Side-chain substitutions in a minibinder against a DUF1330 protein

The target was a DUF1330 domain-containing protein from an unclassified Georgenia, possibly a single domain of the full protein.

Target sequence: MTTYVIARIREIMDPDRFDEYRTGMPAALAQYGGRYLVRGALEDVAEGGEPERIAVIEFPSREAADTFWNSEEYTALRNLREGATIVQIGIVDGVMPQP

Starting binder sequence: SPEEEELRRLLKKVFRKLSPEDRAALAAYLRKILAGEATEGSKRAFERIQKSWPPSVAPLVITYKHAFRNPEDPLARFIARVLVEEDEELRRRQ

A model of the two together, with the target as the first chain:
Amino acid sequence: MTTYVIARIREIMDPDRFDEYRTGMPAALAQYGGRYLVRGALEDVAEGGEPERIAVIEFPSREAADTFWNSEEYTALRNLREGATIVQIGIVDGVMPQP
Amino acid sequence: SPEEEELRRLLKKVFRKLSPEDRAALAAYLRKILAGEATEGSKRAFERIQKSWPPSVAPLVITYKHAFRNPEDPLARFIARVLVEEDEELRRRQ
Repeated sequence: MTTYVIARIREIMDPDRFDEYRTGMPAALAQYGGRYLVRGALEDVAEGGEPERIAVIEFPSREAADTFWNSEEYTALRNLREGATIVQIGIVDGVMPQP
Repeated sequence: SPEEEELRRLLKKVFRKLSPEDRAALAAYLRKILAGEATEGSKRAFERIQKSWPPSVAPLVITYKHAFRNPEDPLARFIARVLVEEDEELRRRQ
């Protein structure tokens, strides 16, 4: 079952550390079959709230996402981001694509 | 692409945190990977150098290890070329 990691980055207090985190993520994700589907600012807020940065990462399975989340690679990157941002990150299974 | 341009910018920013000597060492190692000439000996020699690197350059450590394990991966090759080219540019401007 395809699994998604969805992040809302509500505030960036230390842009340099966040940039360090962002620098390593593509190579870290590649090792676990992960890839960004969405990465950037919400350009159009259709309803509610202020624009914020969103990331959506796709993994081929829940197991792949869990393995990445507990990996040495991600642990090092998470430590760079810790204290540098206010984020909400969730992991959710996808639904079957419909024709 | 915009994503590649942003990653290039980010890679250069982190790479510039290394000393000129460490940048040259990483670039030399990445050239060997790109040429298909990197060996376990090359990896071990470089790892002795990078052992003292601070956590802030962990992205570069993740990157070179990925490139060694996956030398034909387009992402790995893109990153390696960006860093090799940046080292050449920085040395030329000295």

All structures and all effects of sequence changes described here were inferred from computational predictions, and none was measured.

The first step made the substitution Ser56Ala in a binder loop, where the serine only grazed target Glu20 and Leu80. Predicted binding was greatly reduced, and the complex could not be modelled with confidence. So marginal a contact did not explain so large an effect.

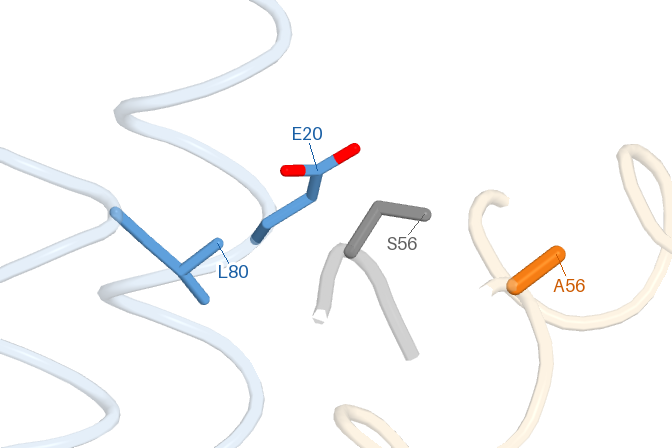
Ser56Ala laid onto the earlier pose near target Glu20 and Leu80, with the old side chain gray, the new one orange and target residues blue. Here and below, any dashes link polar atoms that lie close in one sampled model; the text counts only contacts that most of the models share.

The second step combined Leu10Arg, Lys13Arg, Pro59Ala and Arg93Glu. Leu10 had packed against target Asp19, Arg22 and Thr23, and Lys13 had formed salt bridges with target Asp16 and Asp19. Pro59 had rested on target Glu20, Thr23, Gly24 and Leu80, while Arg93 had no steady contact. The variant was a far poorer predicted binder, with no reliable placement. Disturbing two nonpolar contacts at once was a plausible cause.

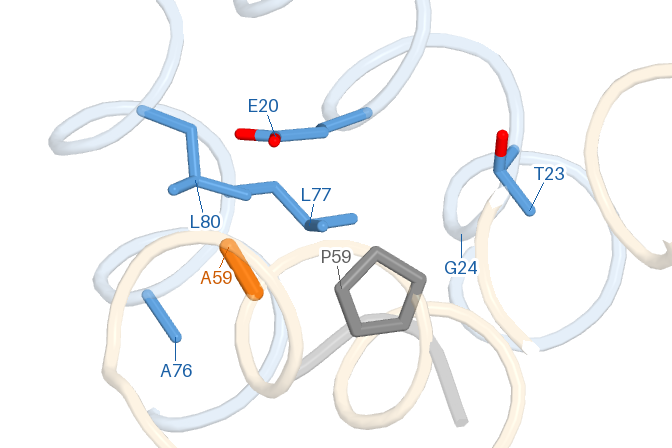
Pro59Ala laid onto the earlier pose, with target Glu20, Thr23, Gly24, Ala76, Leu77 and Leu80.

In the third step, Lys13Phe replaced the lysine paired with target Asp16 and Asp19. This was predicted to be very harmful. The ring lay against both aspartates, and binder Pro59 lost touch with target Gly24. A bulky nonpolar group probably suited these carboxylates poorly, shielding them from water without offering a polar partner.

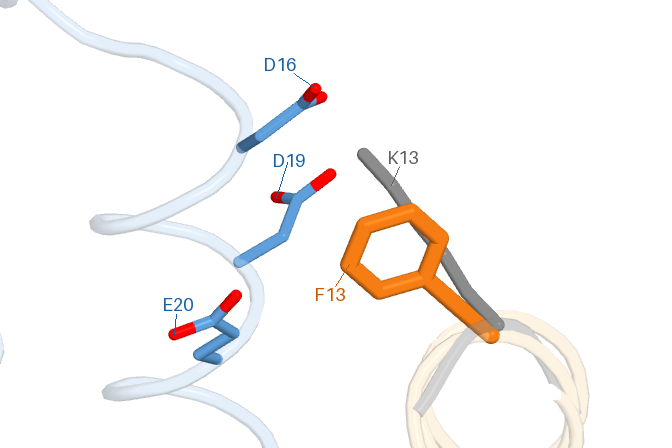
Lys13Phe beside target Asp16, Asp19 and Glu20.

The fourth step introduced Glu6Ala, Leu10Asn, Leu11Phe and Lys13Glu. Glu6 had formed a salt bridge with target Arg22, both leucines had touched target Thr23, and Lys13 had paired with the two target aspartates. Predicted binding fell sharply, and no dependable complex emerged. Lost packing and a negative charge facing the aspartates may both have contributed.

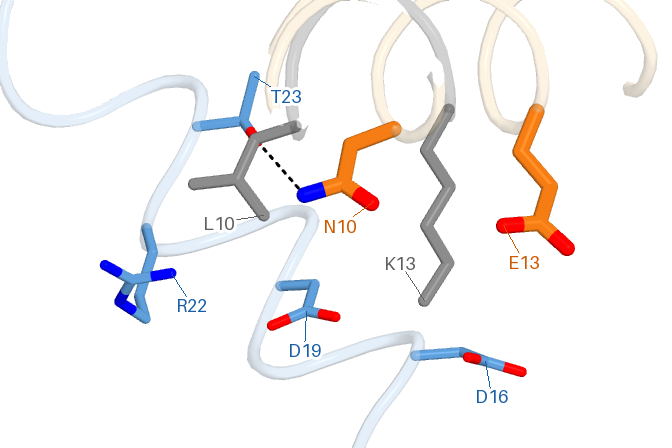
Leu10Asn and Lys13Glu with target Asp16, Asp19, Arg22 and Thr23.

The fifth step, His66Tyr, changed a residue of the binder's fourth helix that lay against target Ala27 and Gln31. Predicted binding was improved, and this design replaced the starting one as the running best. Tyrosine kept both contacts and also reached target Ala30, suggesting that its larger ring covered this alanine-rich surface more fully.

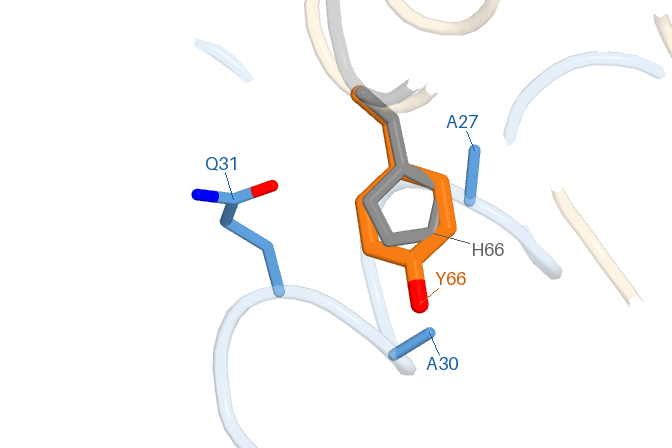
His66Tyr with target Ala27, Ala30 and Gln31.

The sixth step made Glu6Asn, Leu11Glu, Lys17Arg and Ile79Val. Glu6 and Lys17 had formed salt bridges with target Arg22 and Glu20, respectively, Leu11 had packed on target Thr23, and Ile79 had brushed target Ala27. The variant was predicted to bind worse than the running best. Arg17 kept its salt bridge and Glu11 still met the threonine, but Asn6 made little contact, Val79 made no steady one, and binder Arg9 lost its bridge to target Asp19. Weaker charge pairing may have been responsible.

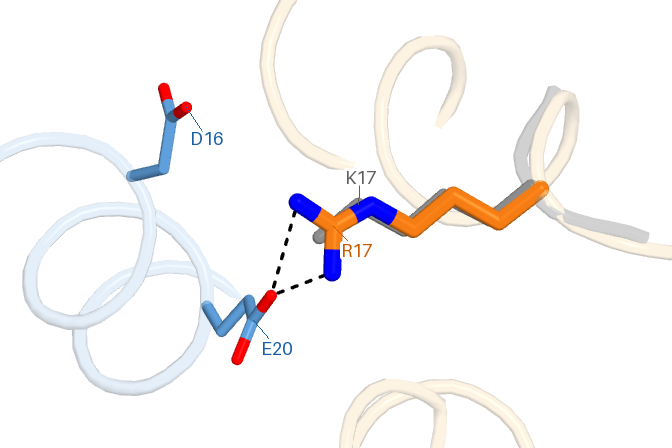
Lys17Arg with target Asp16 and Glu20.

The seventh step brought together Leu7Gln, Arg23Gln, Ser56Ala and Arg69Asn. Leu7 had packed on target Pro26, binder Arg23 had no steady contact, Ser56 had skimmed target Glu20 and Leu80, and Arg69 then formed a salt bridge with target Glu73. The result was a better predicted binder, and all four substitutions passed into the running best. Gln7 stayed on the proline and added hydrogen bonds to target Arg39 and the backbone of target Thr23, while binder Pro59 gained target Leu77. Neither Gln23 nor Asn69 held a contact, and Ala56 remained marginal. The new hydrogen bonds were the likeliest source of the gain, although Leu7Gln was not tested alone. The harm predicted earlier for Ser56Ala apparently depended on context.

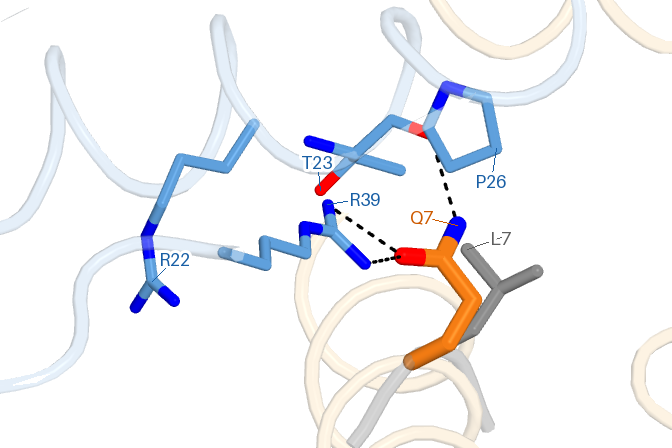
Leu7Gln with target Arg22, Thr23, Pro26 and Arg39.

The eighth step, Thr63Val, altered a residue in the binder's fourth helix that just reached target Ala27. Predicted binding was essentially unchanged, and the substitution was not retained. Valine packed against the alanine, but binder Pro59 lost target Gly24, so the two effects may have cancelled.

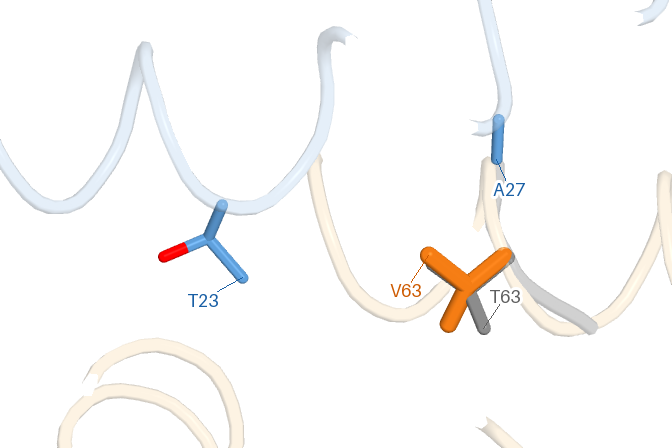
Thr63Val with target Thr23 and Ala27.

The ninth step comprised Gln7Leu, Leu10Gln, Pro59Ala and Glu72Arg. Gln7 had supplied the hydrogen bonds just described, Leu10 and Pro59 had packed broadly around target Thr23, and Glu72 had no steady partner. The set was predicted to diminish binding greatly. Leu7 touched only target Pro26, Gln10 and Ala59 touched only target Thr23, and Arg72 found no partner. Binder Arg9 and Lys13 also lost contacts with target Asp19. The interface had thinned in several places, which probably explained the loss.

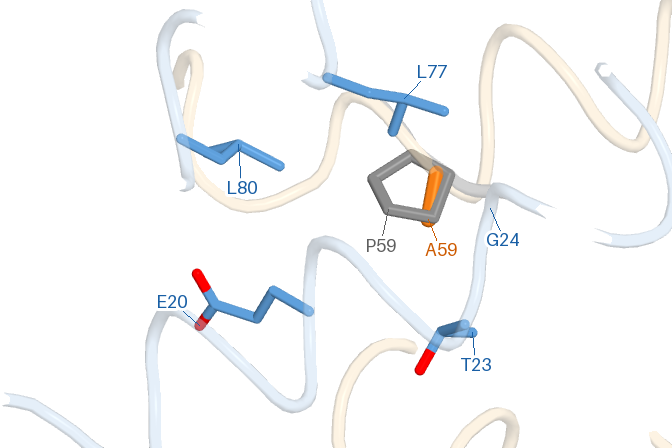
Pro59Ala with target Glu20, Thr23, Gly24, Leu77 and Leu80.

The tenth step made Arg48Ala in the binder's third helix, where the arginine had no lasting target contact. It was predicted to be harmless, though it was not carried forward. Alanine made no contact either, as expected away from the interface.

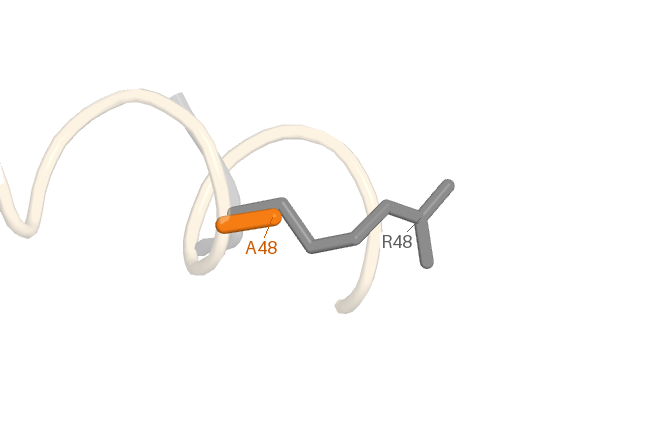
Arg48Ala, with no target residue close enough to be drawn.

The eleventh step combined Glu6Gln, Arg9Trp, Leu11Ala and Ala56Val. Glu6 and Arg9 had formed salt bridges with target Arg22 and Asp19, respectively, Leu11 had lain on target Thr23, and Ala56 had grazed target Glu20 and Leu80. Predicted binding was reduced. Gln6 hydrogen-bonded to the arginine, Trp9 packed on the aspartate and Val56 on the glutamate, while Ala11 scarcely reached the threonine. These contacts seemingly failed to make up for the lost charge pairs and leucine packing.

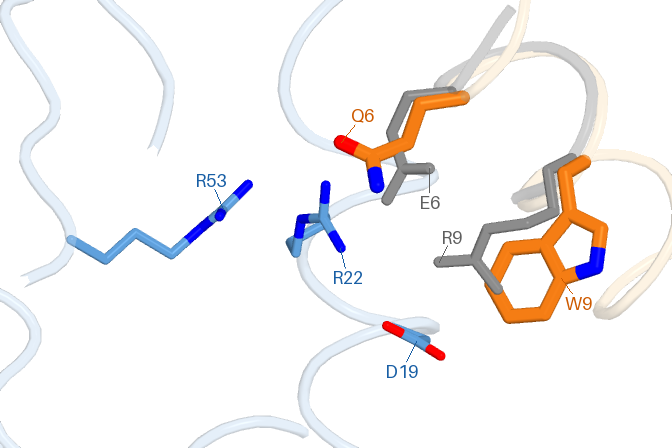
Glu6Gln and Arg9Trp with target Asp19, Arg22 and Arg53.

In the twelfth step, Leu10Phe enlarged the residue packed against target Asp19, Arg22 and Thr23. The variant was predicted to bind worse. Phenylalanine kept those partners and the backbone hydrogen bond to the threonine. Binder Gln7 gained a hydrogen bond to the backbone of target Arg22, while binder Lys13 stopped packing on target Asp19. The contacts gave no clear explanation, though the rigid ring may have fitted less well than leucine.

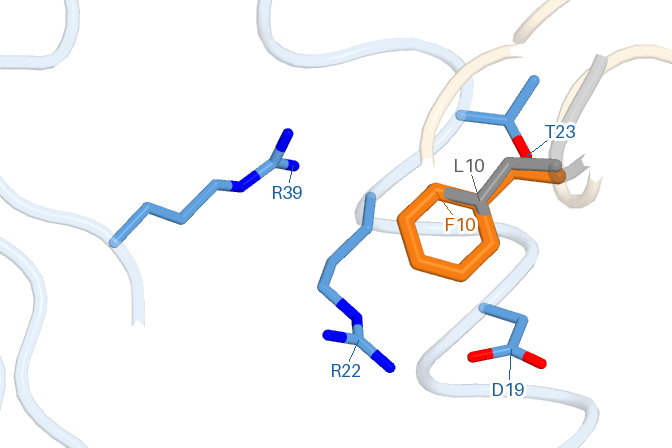
Leu10Phe with target Asp19, Arg22, Thr23 and Arg39.

The thirteenth step, Tyr66His, restored the original residue where tyrosine had covered target Ala27, Ala30 and Gln31. The reversion was predicted to be harmful. Histidine lost the contact with target Ala30, supporting the inference that the tyrosine's longer reach mattered.

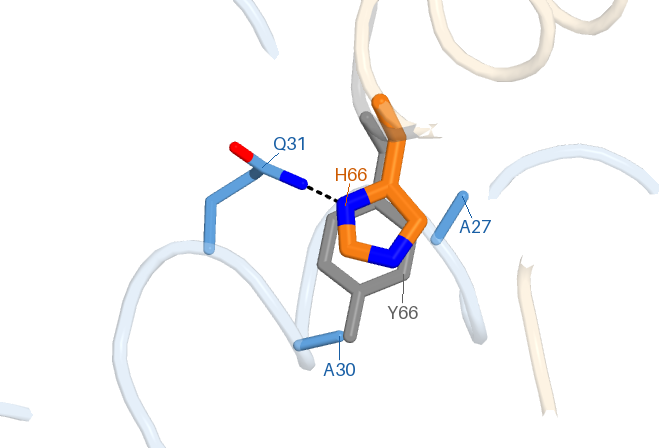
Tyr66His with target Ala27, Ala30 and Gln31.

The fourteenth step, Lys13Gln, neutralized the lysine bridging target Asp16 and Asp19. Predicted binding was about the same, so the lysine stayed. Glutamine hydrogen-bonded to target Asp19, suggesting that a polar side chain sufficed here without a charge.

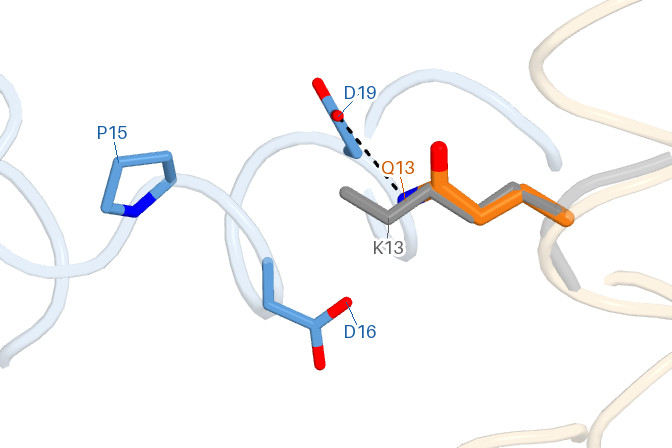
Lys13Gln with target Pro15, Asp16 and Asp19.

The fifteenth step made Glu6Asp, Gln7Leu, Val14Ile and Leu75Gln. Glu6 had paired with target Arg22, Gln7 had hydrogen-bonded to target Thr23 and Arg39, Val14 had packed on target Glu20 and Thr23, and Leu75 on target Pro26. This gave a poorer predicted binder. Asp6 kept the salt bridge and Gln75 hydrogen-bonded to the proline's backbone, but Leu7 lacked the glutamine's hydrogen bonds and Ile14 made only glancing contact. Binder Leu10, Lys13 and Pro59 also lost interactions, suggesting a generally looser fit.

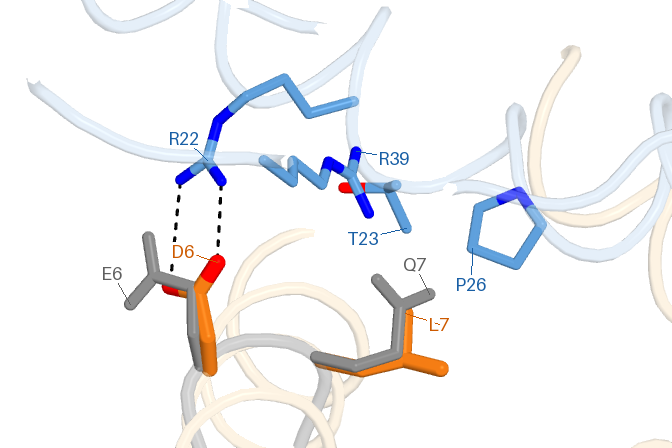
Gln7Leu and Glu6Asp with target Arg22, Thr23, Pro26 and Arg39.

The sixteenth step introduced Gln7Arg, Leu11Val, Ala56Ser and Leu75Arg. Gln7 and Leu75 had both rested on target Pro26, Leu11 had touched target Thr23, and Ala56 had sat at the edge of the interface. Predicted binding was much reduced. Val11 and Ser56 behaved like their predecessors, but Arg7 held no steady contact and Arg75 merely brushed target Ala30. Leaving the proline uncovered and placing a positive charge near target Arg39 were likely causes.

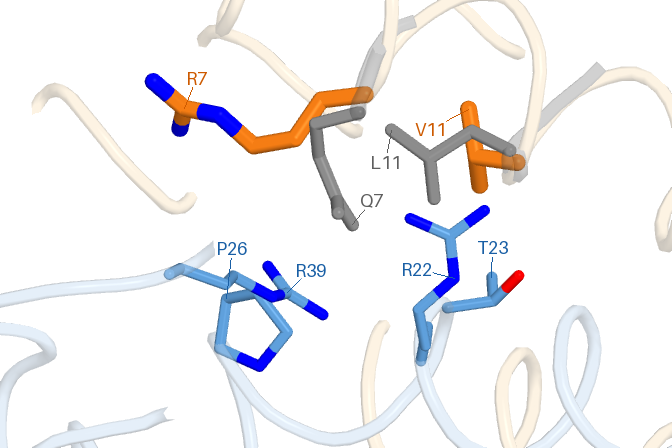
Gln7Arg and Leu11Val with target Arg22, Thr23, Pro26 and Arg39.

The seventeenth step combined Glu6Tyr, Gln7Thr, Leu10Lys and Pro59His. Glu6 had paired with target Arg22, while the other three residues had all engaged target Thr23 and its surroundings. The variant was predicted to bind far worse and could not be positioned reliably. With so many central contacts altered, no single substitution could be blamed.

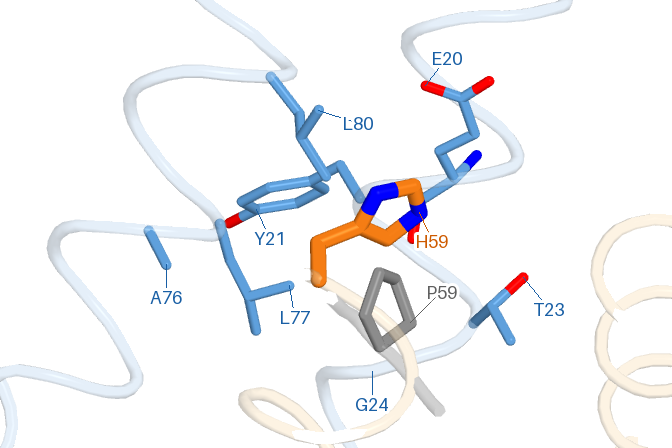
Pro59His laid onto the earlier pose, with target Glu20, Tyr21, Thr23, Gly24, Ala76, Leu77 and Leu80.

In the eighteenth step, Lys13Asn shortened the side chain that reached target Asp16 and Asp19. Predicted binding was practically unaffected, and the running best stood. Asparagine made no steady contact, so the salt bridges appeared dispensable in this design. The earlier penalty for phenylalanine more probably reflected its nonpolar bulk, although it arose in the starting sequence.

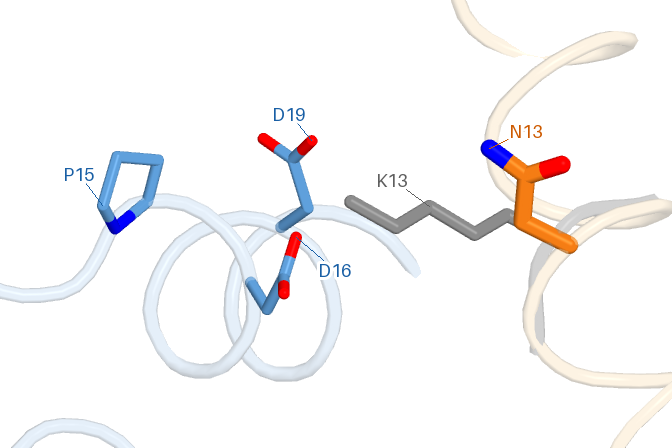
Lys13Asn with target Pro15, Asp16 and Asp19.

The nineteenth step made Glu6Pro, Gln7Arg, Leu10Met and Ala56Ser. Glu6 had bridged to target Arg22, Gln7 had engaged target Thr23, Pro26 and Arg39, Leu10 had packed on target Asp19, Arg22 and Thr23, and Ala56 had been marginal. Together they were predicted to diminish binding severely. Pro6 had no steady partner, Arg7 only grazed target Pro26, and Ser56 remained marginal. Met10 lost target Asp19, as did the salt bridge from binder Arg9. The missing polar contacts probably mattered, and proline may also have distorted the binder's first helix.

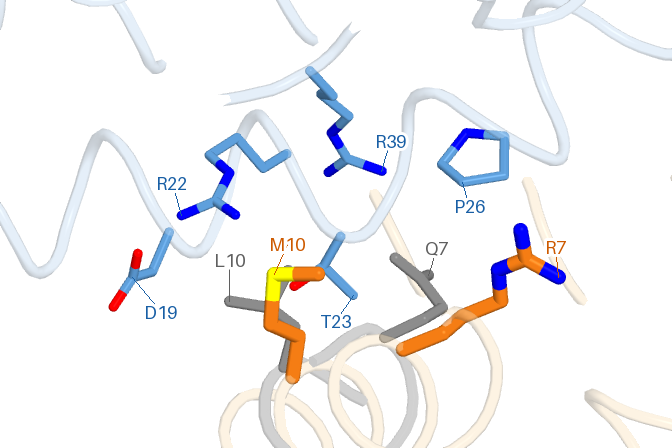
Leu10Met and Gln7Arg with target Asp19, Arg22, Thr23, Pro26 and Arg39.

The best design overall came from the seventh step and carried Leu7Gln, Arg23Gln, Ser56Ala, His66Tyr and Arg69Asn. It was a far better predicted binder than the starting design, with a confidently modelled interface.

Final binder sequence: SPEEEEQRRLLKKVFRKLSPEDQAALAAYLRKILAGEATEGSKRAFERIQKSWPPAVAPLVITYKYAFNNPEDPLARFIARVLVEEDEELRRRQ

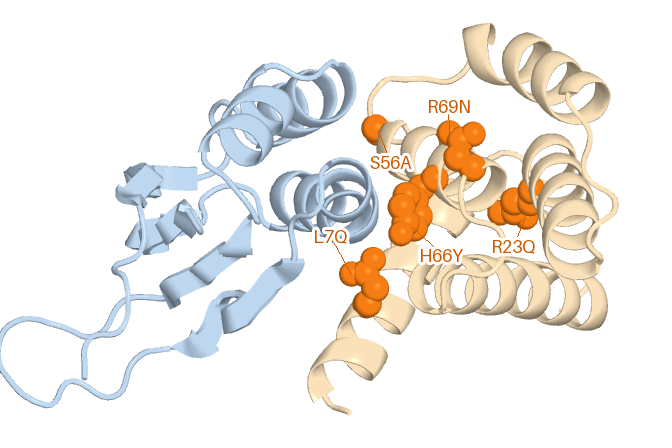
The final complex, with the target pale blue, the binder pale orange and the side chains that differ from the start as orange spheres.

Taken together, the predictions favored a binder whose first and fourth helices covered the target's helical surface from Asp16 to Gln31. Compact nonpolar side chains suited the centre, with binder Leu10, Leu11, Val14 and Pro59 around target Thr23, and binder Leu75 on target Pro26. Binder Ile62, which was never varied, spanned target Ala27, Ala28, Glu73 and Leu77. Tyrosine was preferred to histidine at binder position 66, where it reached target Ala30. Glutamine appeared to suit binder position 7, combining packing with hydrogen bonds to target Thr23 and Arg39.

Along the charged edge, the favored design paired binder Glu6 with target Arg22, and binder Arg9, Lys13 and Lys17 with the target's acidic residues, although neutral polar side chains served about as well at position 13. The predictions disfavored phenylalanine at binder positions 10 and 13. They also disfavored variants that placed arginine at position 7, put a polar or charged residue at position 10, or replaced Pro59, but those substitutions were only ever assessed alongside others.